Interviewer: A glutamate on the target, an ABM domain-containing protein, faces the lysines of a nanobody, and that is where I'd like to begin.

The target sequence is MLFRFVLWNLADSKTTIEELRRYLRDESVDQFEEVRGVRFKAWISDEVTERWGAVYLWESAEAARQELPSRARELIGKEPDVGEEFDVEATIEAHSRSRSSRAAGLPSSRSV

The starting nanobody is EVQLVESGGGLVKPGGSLRLSCAASGFTISNYITAWFRQAPGKEREFVSKIKIVGITVYADSVKGRFTISRDNAKNSLYLQMNSLRAEDTAVYYCARWSTNVFNPEPIWGQGTLVTVSS

Here is the predicted structure of the unmutated complex.
Amino acid sequence: MLFRFVLWNLADSKTTIEELRRYLRDESVDQFEEVRGVRFKAWISDEVTERWGAVYLWESAEAARQELPSRARELIGKEPDVGEEFDVEATIEAHSRSRSSRAAGLPSSRSV
Amino acid sequence: EVQLVESGGGLVKPGGSLRLSCAASGFTISNYITAWFRQAPGKEREFVSKIKIVGITVYADSVKGRFTISRDNAKNSLYLQMNSLRAEDTAVYYCARWSTNVFNPEPIWGQGTLVTVSS
């Protein structure tokens, strides 16, 4: 299992955090739903310091080498200022996986 | 050696205008993100406005349309033109610069200049 971290400093880019948030909402999440072997992805930012990035948890190094559907490099106009990878030694989930909250059934057309 | 010195604060009536200045020394202002923050008594320091290296400006919603950030690279100075001032704008205003280190953007702060908006 492989952890990847990428980060841009947008100080010298014409692209704003707000533009990247719009891209995230309109395109990036849907495109990444088709990516195989990604166990977790978080898009991250600090608006005050003009930094944008992502963290990934890949099932394998092979999955991490696949072509990604991200347009972030194009929108920002450069490669990430930071790109680091680490072997993952262990993970945990901090909350129980309750199916009742998610599988509580669909709303039904009953009165009251 | 690196210093930011704010000036231009004072007492002004509601609806009035004031221009703040921040003189930078020990670095070139156009190579950094520079910003104005403010802190009212008993409150947390809050973002007011910033200007990126490429000259793009960003404003807090509470000041948008009333305040204008600018810089003069020849004078190595940052400015804040404040119009239509309100009592809620009363605060110590700070000039700030962030490091270009993407891992640890450590800010440098000026000493602050007091703006009081009162009848």

What surrounds that glutamate?

Designer: It is target E50, numbering each chain sequentially rather than by an antibody scheme. Nearby, the nanobody's CDR2 meets the target loop from L10 to T16, while CDR3 lies against strands carrying target F5, L7, R51 and V82. Every structure and binding outcome here is a computer prediction, with nothing measured.

Interviewer: Binder V54, in CDR2, rests against target D12. What does V54W do?

Designer: It is predicted to be harmful. The variant has no reliable modelled placement, so I can only suggest that tryptophan is too bulky beside this loop.

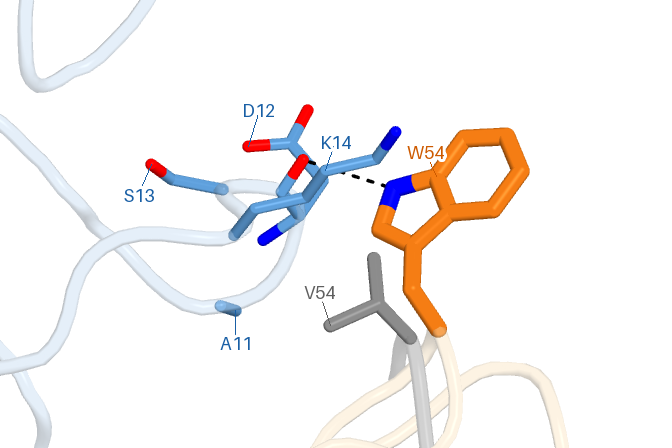
V54W near target A11, D12, S13 and K14, with the old side chain gray, the new one orange and target residues blue. Dashes in these pictures mark polar contacts in a single prediction; the description keeps to bonds found in a majority of the models.

Interviewer: In CDR3, F103 touches target F5 and V82. How about F103L?

Designer: That mutation is predicted to be helpful, and the variant becomes the running best. Leucine keeps V82 but loses F5, so the contacts alone don't explain the gain. A smaller, more flexible hydrophobic side chain may settle more easily here.

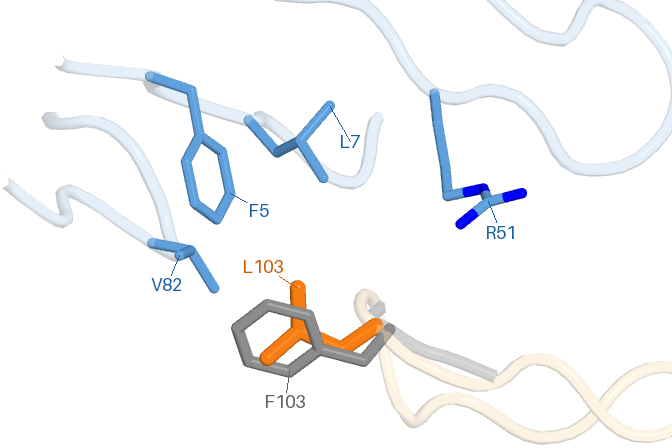
F103L beside target F5, L7, R51 and V82.

Interviewer: Binder K50 forms a salt bridge with target E50 and a hydrogen bond to the backbone of target E47. What happens with K50W?

Designer: It is predicted to be very harmful, and no dependable arrangement of the complex emerges. Tryptophan removes the positive charge and adds a large ring, either of which could disrupt the fit around the glutamate.

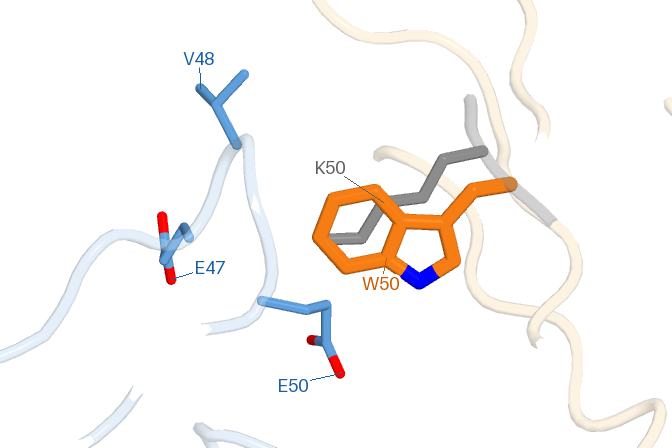
K50W with target E47, V48 and E50.

Interviewer: And I56D? That CDR2 isoleucine lies against target K14.

Designer: The mutation is predicted to be harmful. Aspartate only grazes K14, despite their opposite charges. Isoleucine probably uses the lysine's hydrocarbon stem as a packing surface, which a short, charged side chain covers poorly.

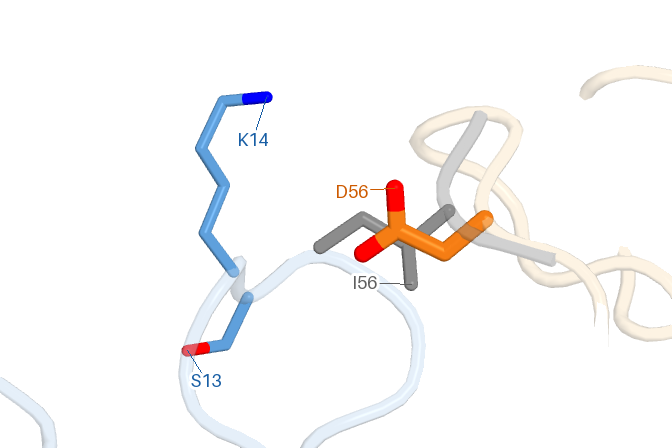
I56D next to target S13 and K14.

Interviewer: Back at binder V54, against target D12, how does V54Y fare?

Designer: Tyrosine is predicted to be harmful. It still touches D12, so no lost contact accounts for that. Taken with tryptophan, it suggests that large aromatic rings suit this position less well than valine.

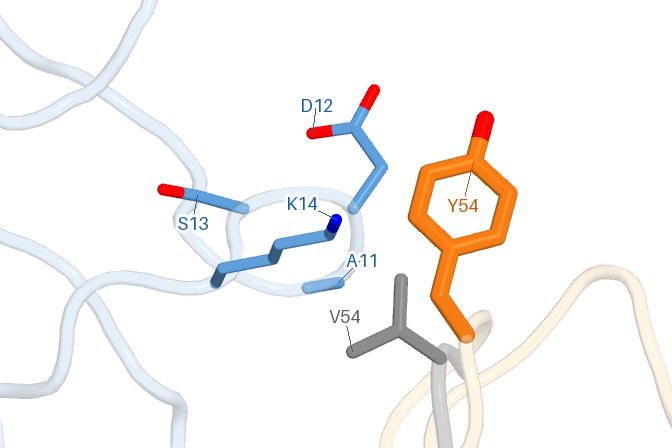
V54Y alongside target A11, D12, S13 and K14.

Interviewer: The running best has L103 on target V82. What about L103R?

Designer: It is predicted to be harmless, with no real change, so leucine stays. Arginine keeps V82 and makes a salt bridge with target E84. Elsewhere, binder V54 gains target S13, while binder V102 loses V82. Arginine's long stem may stand in for leucine, with the gains and losses cancelling.

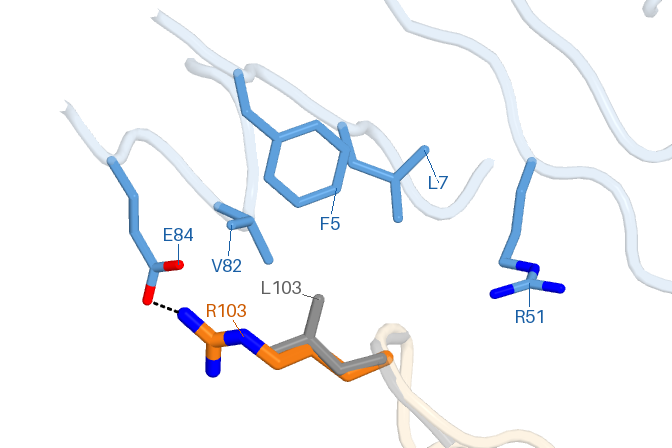
L103R among target F5, L7, R51, V82 and E84.

Interviewer: In CDR1, I33 contacts target A11 and E50. What comes of I33V?

Designer: This one is predicted to be harmless, about level with the running best, which keeps isoleucine. Valine touches A11 but no longer reaches E50, so that particular contact seems dispensable.

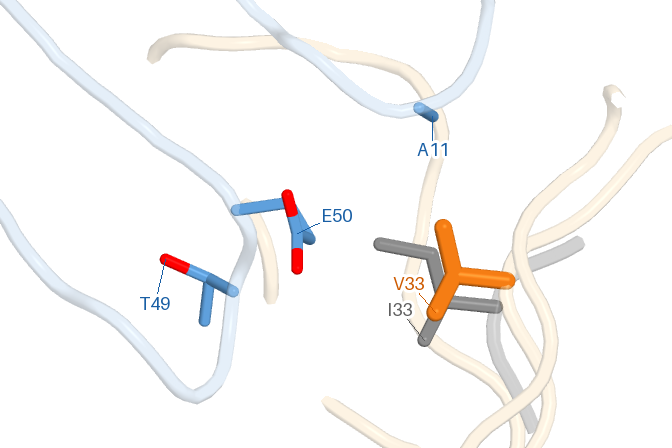
I33V near target A11, T49 and E50.

Interviewer: Binder K52 hydrogen-bonds to the backbone of target L10, S13 and T15, touches A11 and pairs with E50. What does K52R do?

Designer: Although it keeps the charge, it is predicted to be very harmful. The nanobody can't be placed with confidence. My inference is that lysine's compact ammonium tip fits among the loop's carbonyls in a way that arginine's broad, flat end cannot.

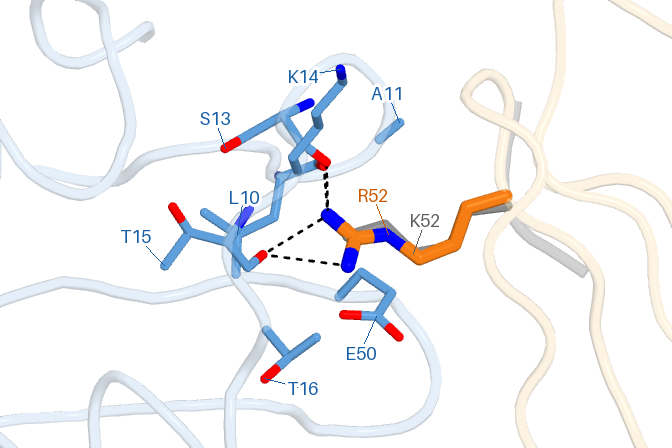
K52R with target L10, A11, S13, K14, T15, T16 and E50.

Interviewer: What about I33A, at the isoleucine touching target A11 and E50?

Designer: Alanine is predicted to be harmful, and there is no trustworthy structure to inspect. Since valine is tolerated, the position probably needs some minimum of hydrophobic bulk that a methyl group doesn't supply.

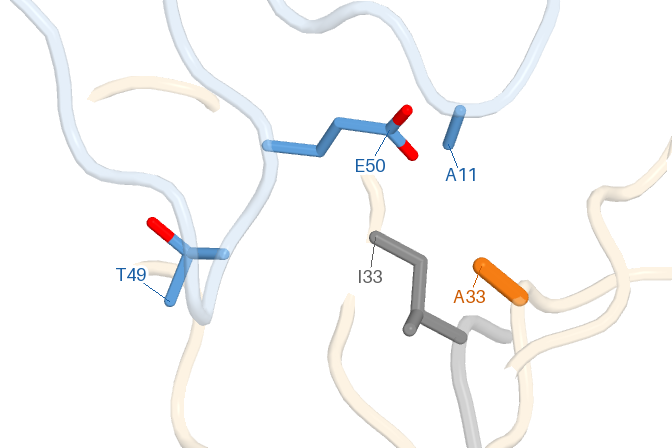
I33A near target A11, T49 and E50.

Interviewer: And L103G, where the binder's leucine meets target V82?

Designer: That is predicted to be very harmful, leaving the binding geometry uncertain. Glycine removes the side chain and frees the backbone, so it may both uncover the hydrophobic patch and loosen CDR3.

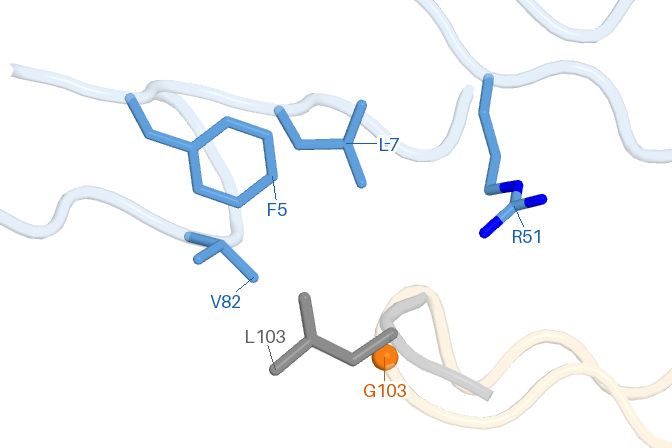
L103G beside target F5, L7, R51 and V82.

Interviewer: T100 in CDR3 makes a hydrogen bond through its backbone to target N9. How does T100N compare?

Designer: It is predicted to be helpful and joins F103L in the running best. Yet the hydrogen bond goes, and asparagine hardly reaches N9, so the contacts don't explain it. Perhaps asparagine allows a loop shape that the beta-branched threonine resists.

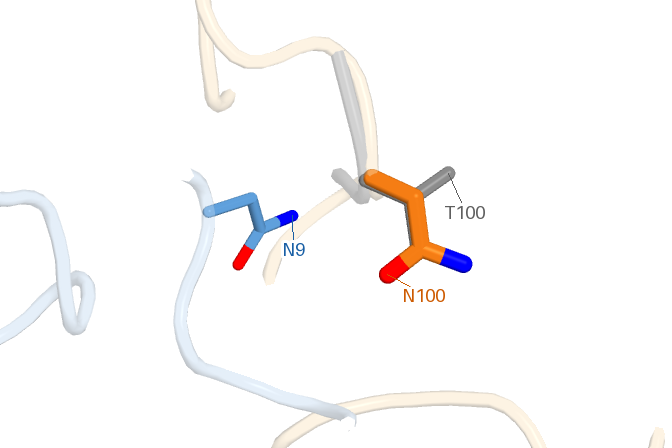
T100N next to target N9.

Interviewer: Further along CDR3, P105 sits against target T49 and R51. What happens with P105Y?

Designer: The mutation is predicted to be harmful. Tyrosine only brushes those residues, although binder K50 gains a hydrogen bond to the backbone of target V48 and binder I53 gains contact with target D12. Proline's close fit and rigidity probably matter more than those additions.

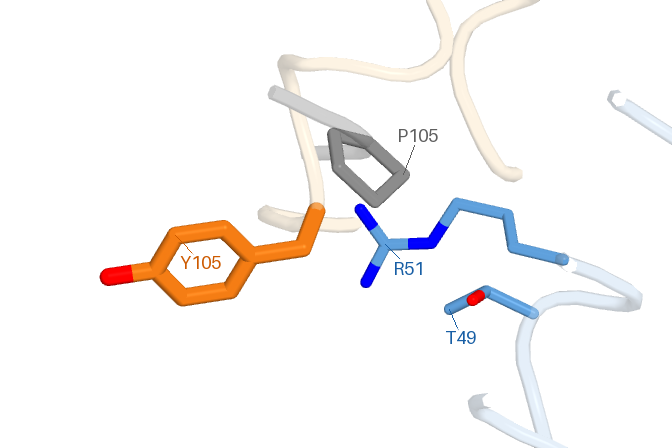
P105Y with target T49 and R51.

Interviewer: Binder K50 still pairs with target E50 and bonds to the backbone of E47. What about K50D?

Designer: Reversing the charge is predicted to be harmful. Aspartate loses those interactions and puts a negative charge close to E50, and binder K52 loses its own salt bridge to that glutamate. Repulsion likely unsettles the whole charged cluster.

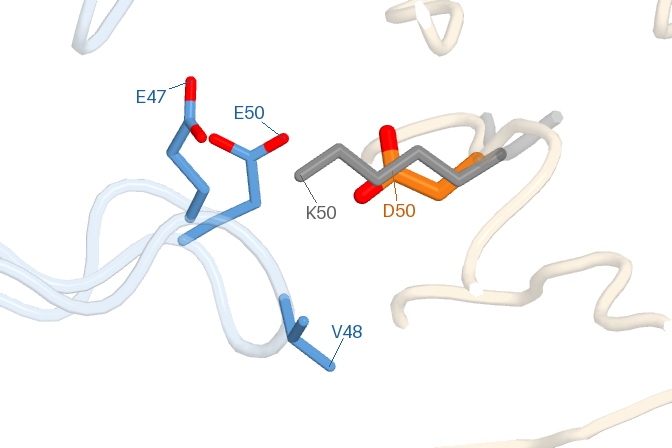
K50D with target E47, V48 and E50.

Interviewer: With binder I33 against target A11 and E50, what does I33L give?

Designer: Leucine is predicted to be helpful and is carried into the running best. It keeps E50 and trades A11 for target T49. Meanwhile binder I53 gains target D12, and binder V54 forms a backbone-to-backbone hydrogen bond with A11. Moving the side chain's branch outward may let CDR2 settle closer to the target loop.

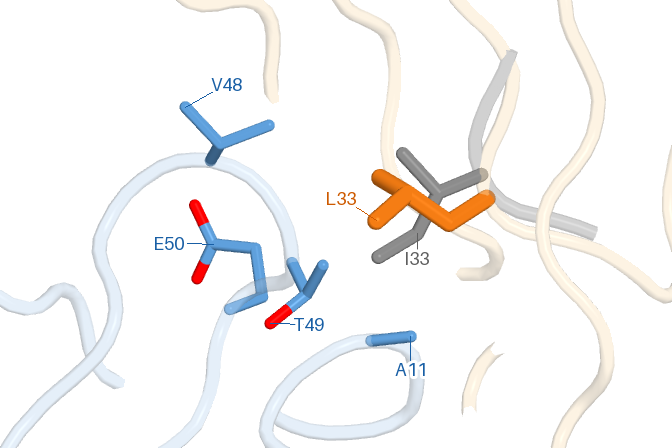
I33L among target A11, V48, T49 and E50.

Interviewer: In this running best, L103 touches both target F5 and V82. How about L103I?

Designer: It is predicted to be harmless but no improvement, so leucine remains. Isoleucine keeps both contacts and adds a hydrogen bond from its backbone to target R51. The two isomers seem to cover the patch about equally well.

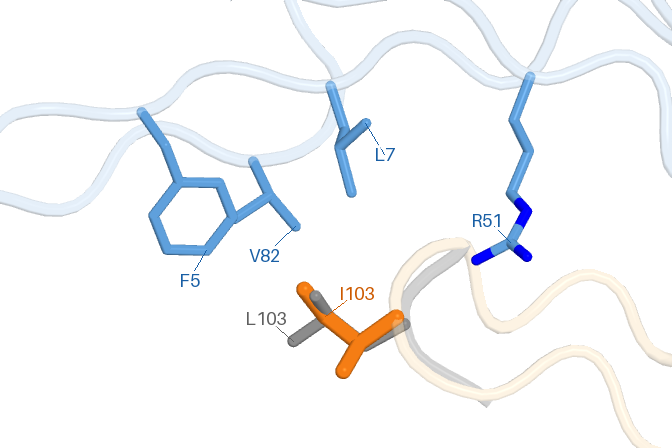
L103I beside target F5, L7, R51 and V82.

Interviewer: And L103F, restoring the starting residue where leucine now meets target F5 and V82?

Designer: The reversal is predicted to be harmful. Phenylalanine touches the same residues, so the difference presumably lies in shape. Leucine comes out ahead of it both with and without the other mutations.

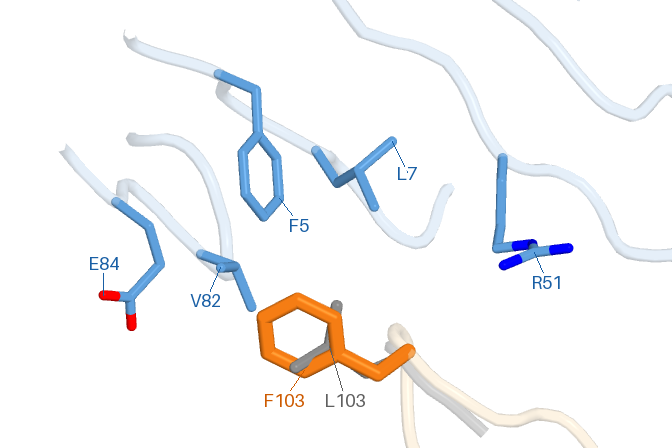
L103F among target F5, L7, R51, V82 and E84.

Interviewer: Which variant is best overall?

Designer: The one carrying I33L, T100N and F103L. Its predicted binding is far better than that of the start, and its modelled interface is moderately confident.

Its sequence is EVQLVESGGGLVKPGGSLRLSCAASGFTISNYLTAWFRQAPGKEREFVSKIKIVGITVYADSVKGRFTISRDNAKNSLYLQMNSLRAEDTAVYYCARWSNNVLNPEPIWGQGTLVTVSS

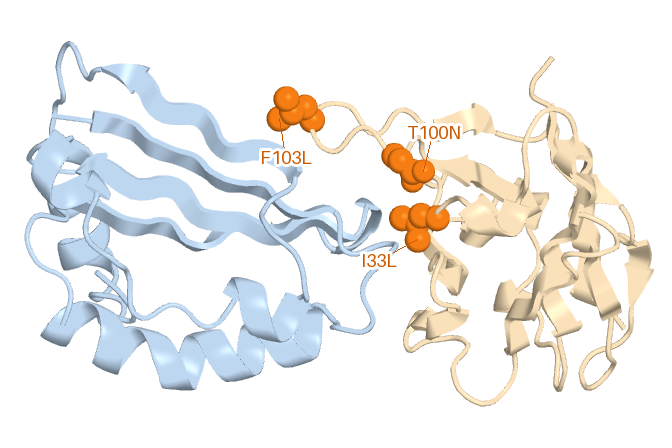
The whole final complex, with the target pale blue, the binder pale orange and the side chains changed by I33L, T100N and F103L as orange spheres.

Interviewer: So what does this target want from a binder?

Designer: The predictions favor lysines at binder positions 50 and 52, each pairing with target E50 and bonding to the target's backbone. Around them they favor moderately sized aliphatic side chains: leucine at 33 against target T49 and E50, valine at 54 along the target loop, and isoleucine at 56 on target K14.

In CDR3 they favor asparagine over threonine at 100, proline at 105, and leucine or isoleucine at 103 over target F5 and V82, with arginine tolerated there. Binder I53, W98 and V102 also line the interface, but no variant tests them.

They disfavor aromatic rings at binder positions 50, 54, 103 and 105, aspartate at 50 or 56, and trimming as far as alanine at 33 or glycine at 103. At 52, even arginine is one to avoid, since the site appears to need lysine's shape as well as its charge.